Engineer: The starting design is an antibody Fv against a cytidylyltransferase from Campylobacter cuniculorum.

Target: MKRCLAVGVFDLFHYGHLRLFKQIKQKEKNSKLIVAIQKDAFVFKYKPQIKLFYNENQRKEILNSIKEIDELIFYTEVNQIVKEVEFDIFCVGEDQIHKGFEEAILYCKSKNKKILRIKRTPHISSSDIREYLNHQKYNSNEIWG

Starting design: VH: EVKLVESEGGLVQPGSSMKFSCTASGFTFGSSGMAWVRQVPGKGLEWVANINSYSGDTDYLDSLKSRFIISRDNAKNILYLQMSSLKSEDTATYYCARYDISELTFYWGQGTTLTVSS VL: DIVMTQSQKFMSTSVGDRVSVTCKASQNIYNVLAWYQQKPGQSPKALIYSASTRFSGVPDRFTGSGSGTDFTLTINNVQSEDLAYFCQQAFDPPYTFGGGTKLEIK

The two are predicted to dock like this:
Amino acid sequence: MKRCLAVGVFDLFHYGHLRLFKQIKQKEKNSKLIVAIQKDAFVFKYKPQIKLFYNENQRKEILNSIKEIDELIFYTEVNQIVKEVEFDIFCVGEDQIHKGFEEAILYCKSKNKKILRIKRTPHISSSDIREYLNHQKYNSNEIWG
Amino acid sequence: EVKLVESEGGLVQPGSSMKFSCTASGFTFGSSGMAWVRQVPGKGLEWVANINSYSGDTDYLDSLKSRFIISRDNAKNILYLQMSSLKSEDTATYYCARYDISELTFYWGQGTTLTVSS
Amino acid sequence: DIVMTQSQKFMSTSVGDRVSVTCKASQNIYNVLAWYQQKPGQSPKALIYSASTRFSGVPDRFTGSGSGTDFTLTINNVQSEDLAYFCQQAFDPPYTFGGGTKLEIK
């Protein structure tokens, strides 16, 4: 049985996250999906201005309800967690491209692990949701009932 | 129950080499990050080295990097610390430790004492 | 390196007292702080992780609080076996420890 690893913050869980997990299971049938949730302090370490809606325990609790996920763990940095988990396939969203992911992908290739790139659902992300709500607020501040 | 048992310590001369082993049980050793932490008499706790579970990648306290080697045998559930060019300041109780990334804490062994003295 | 400072090396107390052990980090470590207890002749034992979360089996007389740079371990109903307490950060390597606080029981 092949083991897939996907990582992320997964704040404001949305349809794009669900599609990611479903696509992994479809492309790697009969696989075990391990999802790693970034710990709060390490989200802030790299994005100190970000506001998390859910803390790490709340995000884990939400993801525990997703049937496609076989195992949930926490992680600090992506280039470290790929060295601590037994898996065969690293599943990376197309927008997951920063230096930590580059290092993680290089490590995975050096160990002959498969890299599976997954297209995100267009215009559905936690950032898009926050922007949509903020834009509605500014427009609605002209006319709130 | 997590159990970590270090090999017997000793008294050695400066410039000597020493190797500690640590036998692990009560958890999945091959999937756990492991570490050595030492406690210097009258001072405090000092992280020595980590070794990743599957990668085998190591990280060391910079001042010890040239003299200490951490390694592991996942088939035997044994963690090792090879120490060379020992100095009197290496006198300490050495703890084998399991590092848990979820809690970011150490689970400690019983400890073993190294004394480096002329 | 992140320096962890426990300003009081010794604290005098009595069985049944409430004491507070403090720990200060040289930079923001958010909540990435653990507390350990060490009894004489024994190895350290983890009590608290993530600044305030008790490990399973740790009595509720131990309470962790704080975030950022200032952290406190509060010990209610001090017992004769409570001896030394260390804080530890795991935010950035090298992972560093406070110098420890030893309770001197009268």
């Amino acid at each position: 049985m092949k083991r897939c690893l996907a990582v992320g913050v997964f704040d404001l869980f949305h349809y794009g996250h669900l599609r990611l997990f479903k696509q992994i299971k479809q492309k790697e049938k009969n696989s075990k999906l391990i999802v790693a949730i970034q710990k709060d302090a390490f989200v802030f370490k790299y994005k100190p201005q970000i506001k998390l809606f859910y803390n790490e325990n709340q995000r884990k609790e939400i993801l525990n309800s997703i049937k496609e996920i076989d195992e949930l763990i926490f992680y600090t940095e992506v280039n470290q967690i790929v060295k601590e988990v037994e898996f065969d396939i690293f599943c990376v969203g197309e927008d997951q491209i920063h230096k930590g992911f580059e290092e993680a992908i290089l490590y995975c290739k050096s160990k002959n692990k498969k890299i599976l790139r997954i297209k995100r659902t267009p215009h559905i992300s936690s950032s898009d949701i926050r922007e949509y709500l903020n834009h509605q607020k500014y427009n609605s501040n002209e006319i709130w009932g | 129950e997590v159990k970590l048992v270090e090999s017997e310590g000793g008294l050695v001369q400066p410039g000597s080499s020493m190797k500690f082993s640590c036998t692990a049980s009560g958890f999945t050793f091959g999937s756990s990050g492991m570490a050595w932490v030492r406690q210097v008499p009258g001072k405090g706790l000092e992280w020595v080295a980590n070794i990743n579970s599957y990668s085998g990648d190591t990280d060391y306290l910079d001042s010890l990097k040239s003299r200490f080697i951490i390694s592991r045998d996942n088939a035997k559930n044994i963690l090792y610390l090879q120490m060379s060019s020992l100095k009197s300041e290496d006198t300490a109780t050495y703890y084998c430790a399991r590092y848990d990334i979820s809690e970011l804490t150490f689970y400690w062994g019983q400890g073993t004492t190294l004394t480096v003295s002329s | 390196d992140i320096v962890m400072t426990q300003s009081q090396k010794f604290m005098s107390t009595s069985v049944g007292d409430r004491v507070s052990v403090t720990c200060k980090a040289s930079q923001n470590i958010y909540n990435v702080l653990a507390w350990y207890q060490q009894k004489p002749g024994q190895s350290p034992k983890a009590l608290i992780y993530s600044a305030s979360t008790r490990f399973s089996g740790v009595p509720d007389r131990f309470t962790g609080s704080g975030s950022g740079t200032d952290f406190t371990l509060t010990i209610n109903n001090v017992q004769s076996e409570d001896l030394a307490y260390f804080c530890q950060q795991a935010f950035d390597p090298p992972y560093t420890f406070g110098g420890g606080t030893k309770l001197e029981i009268k």

How does it sit?

Analyst: Heavy CDR-H2 lies against target Lys83 through Glu86, where a helix becomes a loop. CDR-H3 reaches target Lys39, and the light chain covers the helix bearing target Ala41, Phe42, Phe44 and Lys45. Numbering is sequential along each chain; residues not marked heavy or light are the target's. All structures and binding changes here are computed, not measured.

Engineer: The first mutant changes heavy asparagine 52 to glycine and light tyrosine 30 to proline. The asparagine hydrogen-bonds to Glu84; the tyrosine rests against Ala41 and Phe44.

Analyst: The predicted effect is strongly negative. No reliable placement emerges, perhaps because both chains lose a contacting side chain.

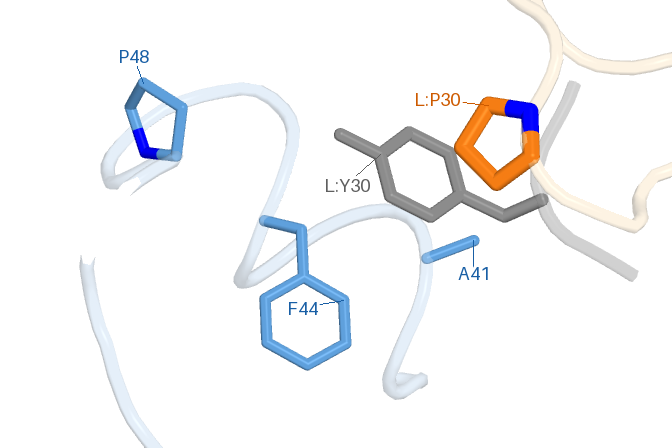
Light tyrosine 30 to proline near target Ala41, Phe44 and Pro48, with the old side chain gray, the new orange and target residues blue. These views use one predicted model apiece and draw its polar contacts as dashes; the text counts only contacts that most of the models share.

Engineer: What about heavy leucine 104 to methionine with light valine 32 to methionine? The leucine contacts Lys39; the valine grazes Ala41 and Phe42.

Analyst: They are predicted to destabilize the complex greatly. The binding geometry becomes uncertain; longer, flexible side chains may fit poorly.

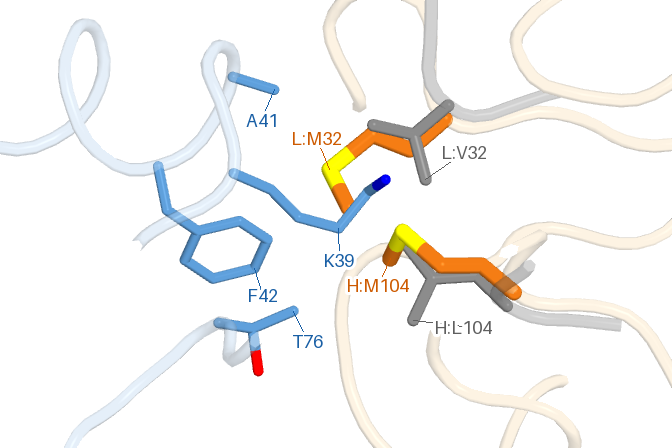
Heavy leucine 104 to methionine and light valine 32 to methionine, with target Lys39, Ala41 and Phe42.

Engineer: And heavy serine 102 to valine with light valine 32 to isoleucine? The serine's backbone hydrogen-bonds to Lys39, in a target loop.

Analyst: The predicted effect is sharply negative. Without a dependable structure, I can only suspect crowding.

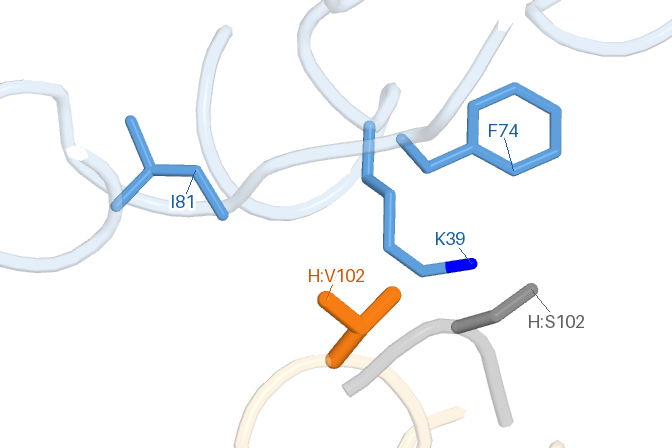
Heavy serine 102 to valine, with target Lys39, Phe74 and Ile81.

Engineer: Take heavy asparagine 52 to threonine, beside Glu84, and light phenylalanine 91 to glycine. That ring contacts Ala41, Phe42 and Lys45.

Analyst: This mutant is predicted to destabilize the complex severely. Its placement is unresolved, though deleting the ring plausibly costs hydrophobic contact.

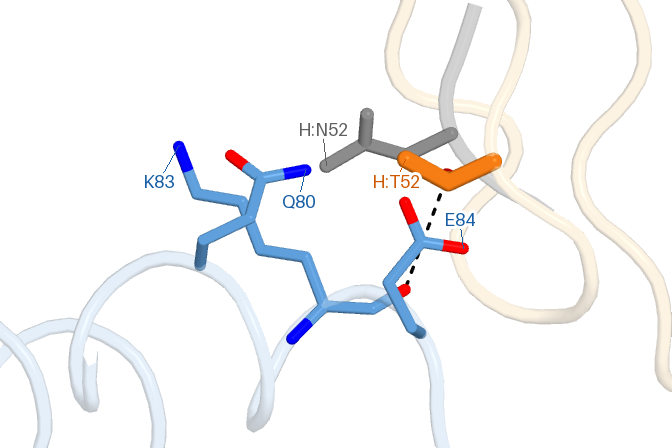
Heavy asparagine 52 to threonine, with target Gln80, Lys83 and Glu84.

Engineer: How about heavy serine 102 to arginine, by Lys39, with light tyrosine 30 to phenylalanine, by Ala41 and Phe44?

Analyst: The predicted effect is large and negative. No arrangement is trustworthy, but arginine might repel the lysine.

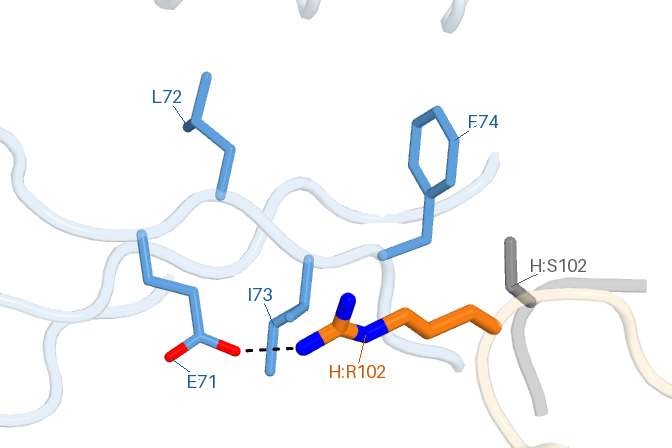
Heavy serine 102 to arginine, with target Glu71 through Phe74.

Engineer: Consider heavy glycine 33 to phenylalanine and heavy serine 53 to asparagine. The glycine brushes Glu84; the serine hydrogen-bonds to its side chain and backbone.

Analyst: These are predicted to destabilize the complex. The ring hardly reaches Glu84, and the asparagine bonds only to its backbone, suggesting weaker anchoring of the carboxylate.

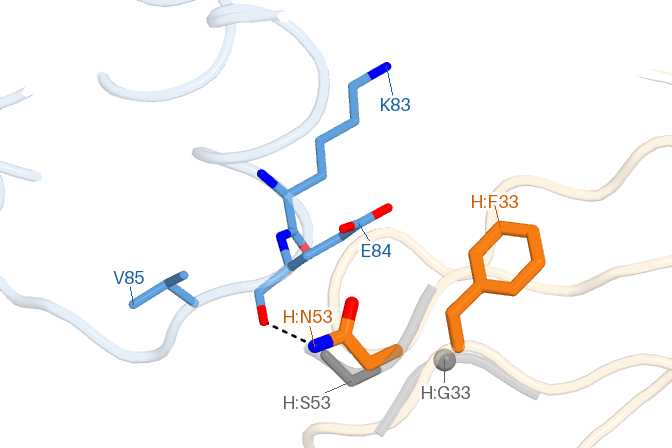
Heavy serine 53 to asparagine and glycine 33 to phenylalanine, with target Lys83, Glu84 and Val85.

Engineer: At those same Glu84 contacts, what of heavy glycine 33 to arginine and heavy serine 53 to leucine?

Analyst: The predicted effect is negative. Arginine forms a salt bridge with Glu84, but leucine makes no hydrogen bonds, and heavy Tyr54 loses its bond to Glu86. Bulk may push the loop away.

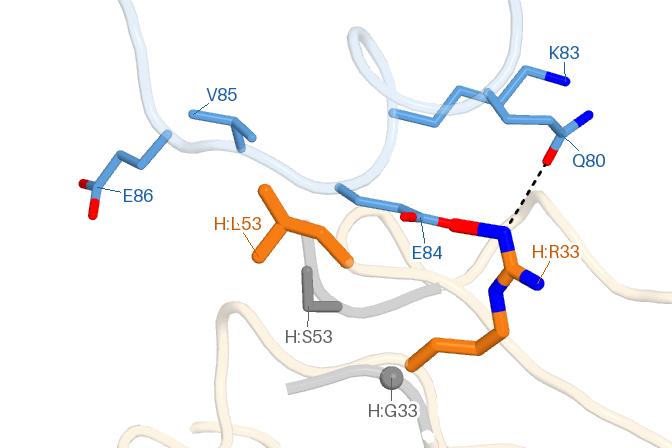
Heavy serine 53 to leucine and glycine 33 to arginine, with target Lys83 through Glu86.

Engineer: Next are heavy tyrosine 54 to alanine and heavy glutamate 103 to tyrosine, in CDR-H3. The old tyrosine covers Glu84 through Glu86, hydrogen-bonding to Glu86; the glutamate has no lasting contact.

Analyst: The pair is predicted to stabilize the complex and becomes the running best. Heavy Ala54 makes a backbone-to-backbone hydrogen bond with Lys83, so shrinking it may let the main chains approach. Heavy Tyr103 has no persistent contact but could contribute indirectly.

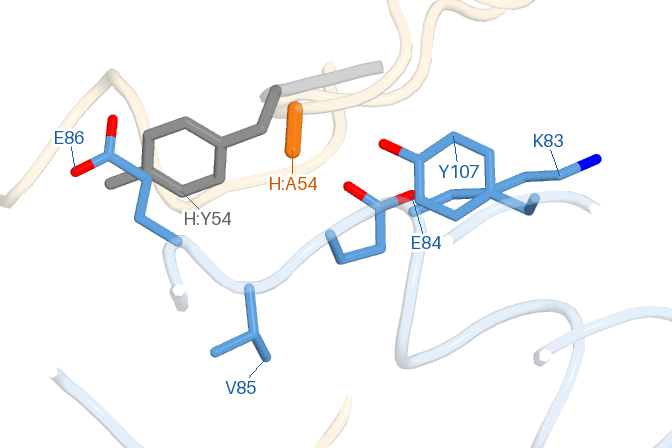
Heavy tyrosine 54 to alanine, with target Lys83 through Glu86 and Tyr107.

Engineer: On that design, what about heavy serine 53 to glycine, at Glu84, and light alanine 90 to isoleucine, in CDR-L3, which skims Phe42?

Analyst: The predicted effect is positive, and both carry forward. Glycine keeps the backbone bond to Glu84, while isoleucine remains peripheral. Heavy Ala54 and heavy Ser31 gain bonds to the backbones of Glu84 and Glu86, respectively, suggesting a closer fit despite lost side-chain bonds.

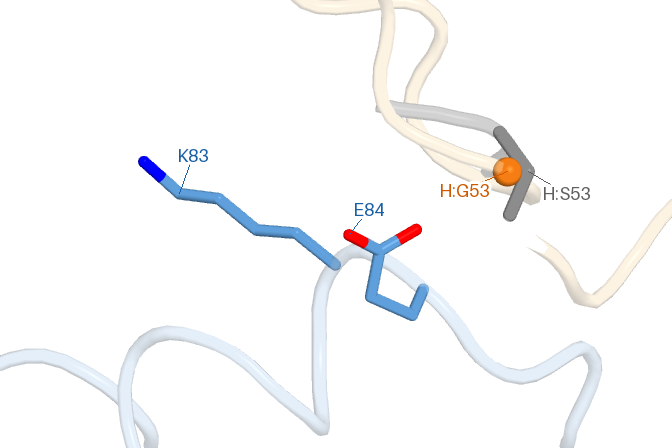
Heavy serine 53 to glycine, with target Lys83 and Glu84.

Engineer: Now take heavy asparagine 52 to histidine and heavy alanine 54 to proline. The asparagine leans against Lys83 and Glu84; the alanine bonds to both backbones.

Analyst: The predicted effect is heavily negative. Histidine hydrogen-bonds to Glu84, but the backbone pairing at heavy 54 disappears, probably because proline lacks an amide hydrogen.

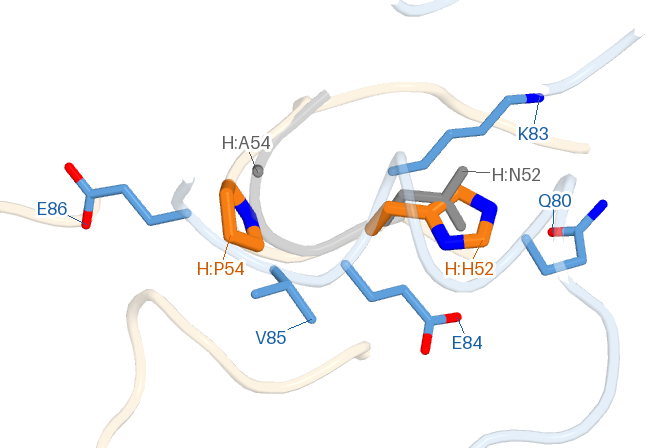
Heavy alanine 54 to proline and asparagine 52 to histidine, with target Gln80 and Lys83 through Glu86.

Engineer: And heavy asparagine 52 to phenylalanine, at that spot, with light tyrosine 30 to leucine? The tyrosine now touches Phe44 and Lys45.

Analyst: This mutant is predicted to stabilize the complex, making it the running best. The ring spans Gln80, Lys83 and Glu84, plausibly covering their nonpolar stems. Leucine retains the tyrosine's partners, and heavy Leu104 and light Val32 settle against Phe42. Either substitution could be responsible.

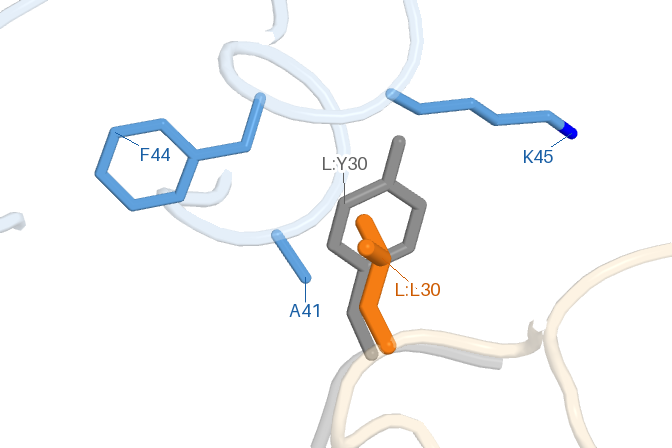
Light tyrosine 30 to leucine, with target Ala41, Phe44 and Lys45.

Engineer: What follows from changing that heavy phenylalanine 52 to lysine, with light valine 32 to isoleucine, against Phe42?

Analyst: The predicted effect is negative. Lysine hydrogen-bonds to Gln80 and isoleucine adds contact with Ala41, but losing the ring and placing positive charge beside Lys83 may cost more.

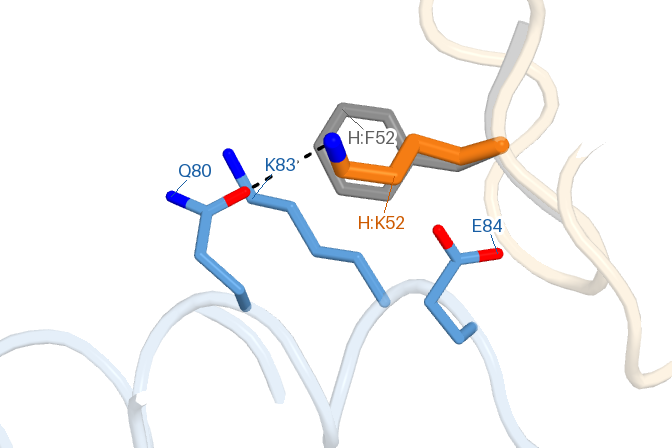
Heavy phenylalanine 52 to lysine, with target Gln80, Lys83 and Glu84.

Engineer: Consider heavy serine 32 to isoleucine and heavy leucine 104 to asparagine. The serine grazes Glu84; the leucine contacts Lys39 and Phe42.

Analyst: They are predicted to destabilize the complex substantially. Isoleucine gains nothing, and asparagine only brushes Phe42 and Thr76, probably being too polar for this patch.

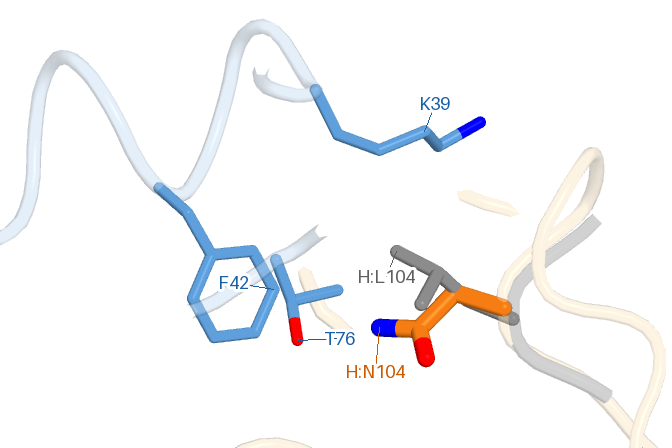
Heavy leucine 104 to asparagine, with target Lys39, Phe42 and Thr76.

Engineer: Suppose heavy phenylalanine 52 to lysine accompanies heavy alanine 54 to proline, both facing Lys83 and Glu84?

Analyst: The predicted effect is strongly negative. Lysine again bonds to Gln80, while proline again forfeits the backbone pairing, a likely contributor.

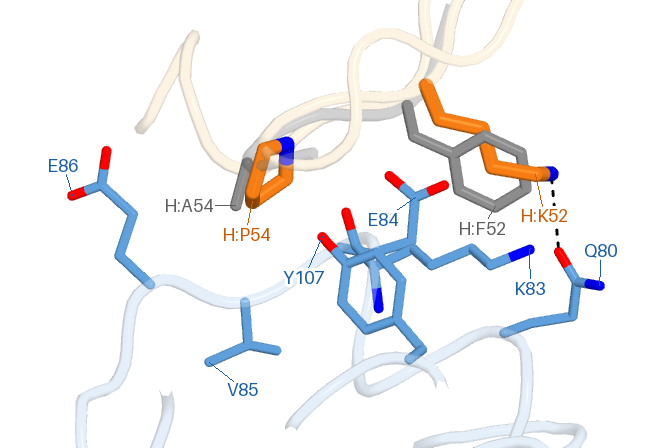
Heavy alanine 54 to proline and phenylalanine 52 to lysine, with target Gln80, Lys83 through Glu86 and Tyr107.

Engineer: What about heavy serine 31 to phenylalanine and heavy glycine 53 to arginine? They hydrogen-bond to Glu86's backbone and Glu84, respectively.

Analyst: The pair is predicted to destabilize the complex greatly. The placement becomes unreliable; these snug positions may lack room.

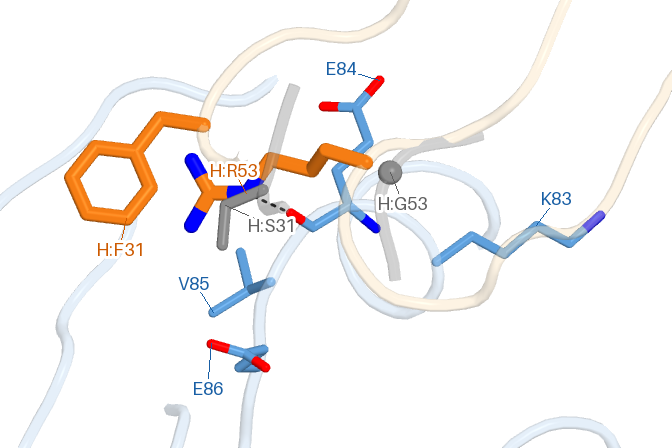
Heavy glycine 53 to arginine and serine 31 to phenylalanine, with target Lys83 through Glu86.

Engineer: And heavy leucine 104 to valine, by Lys39 and Phe42, with light aspartate 92 to proline? The aspartate forms a salt bridge with Lys45 but sits near Glu77.

Analyst: The predicted effect is sharply negative. Valine no longer reaches Phe42, the salt bridge vanishes, and light Phe91 loses its backbone bond to Lys45. Those losses probably outweigh any relief from repulsion by Glu77.

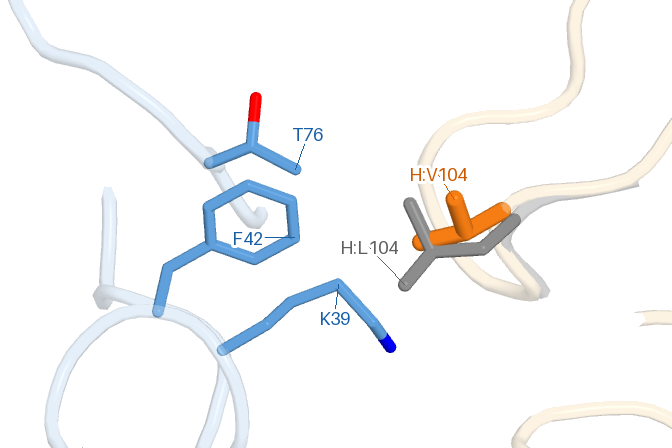
Heavy leucine 104 to valine, with target Lys39, Phe42 and Thr76.

Engineer: Which design is best overall?

Analyst: The one with heavy Phe52, Gly53, Ala54 and Tyr103, and light Leu30 and Ile90. It has a confidently modelled interface and is predicted to stabilize the complex far more than the start.

Final design: VH: EVKLVESEGGLVQPGSSMKFSCTASGFTFGSSGMAWVRQVPGKGLEWVANIFGASGDTDYLDSLKSRFIISRDNAKNILYLQMSSLKSEDTATYYCARYDISYLTFYWGQGTTLTVSS VL: DIVMTQSQKFMSTSVGDRVSVTCKASQNILNVLAWYQQKPGQSPKALIYSASTRFSGVPDRFTGSGSGTDFTLTINNVQSEDLAYFCQQIFDPPYTFGGGTKLEIK

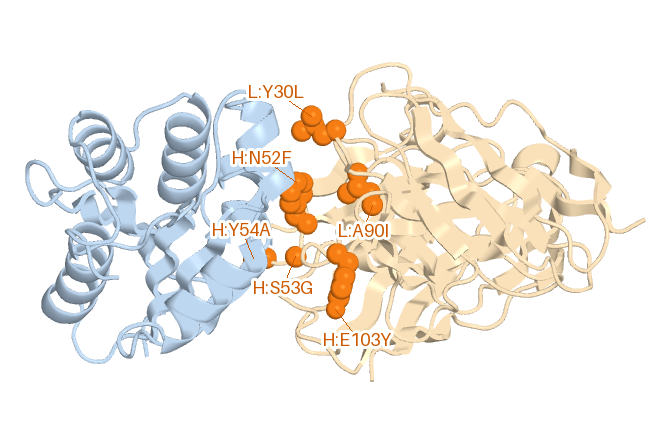
The final complex, with the target pale blue, the binder pale orange and changed side chains as orange spheres.

Engineer: What does this target want?

Analyst: Substitutions came in pairs, so individual preferences are inferences. Along Lys83 through Glu86, the predictions favor close backbone hydrogen bonding: small residues at heavy 31, 33, 53, 54 and 55, a nonpolar ring at heavy 52, and heavy Asp57 pairing with Lys83.

Elsewhere they favor hydrophobic cover, with heavy Ile101 against Phe74 and Tyr75, heavy Leu104 and light Val32 against Phe42, and light Leu30 against Phe44. Heavy Ser102's backbone holds Lys39, while light Phe91 and Asp92 hold Lys45.

They disfavor proline at heavy 54, lysine at heavy 52, bulk at heavy 33, 53 or 102, and shortening heavy Leu104 or making it polar.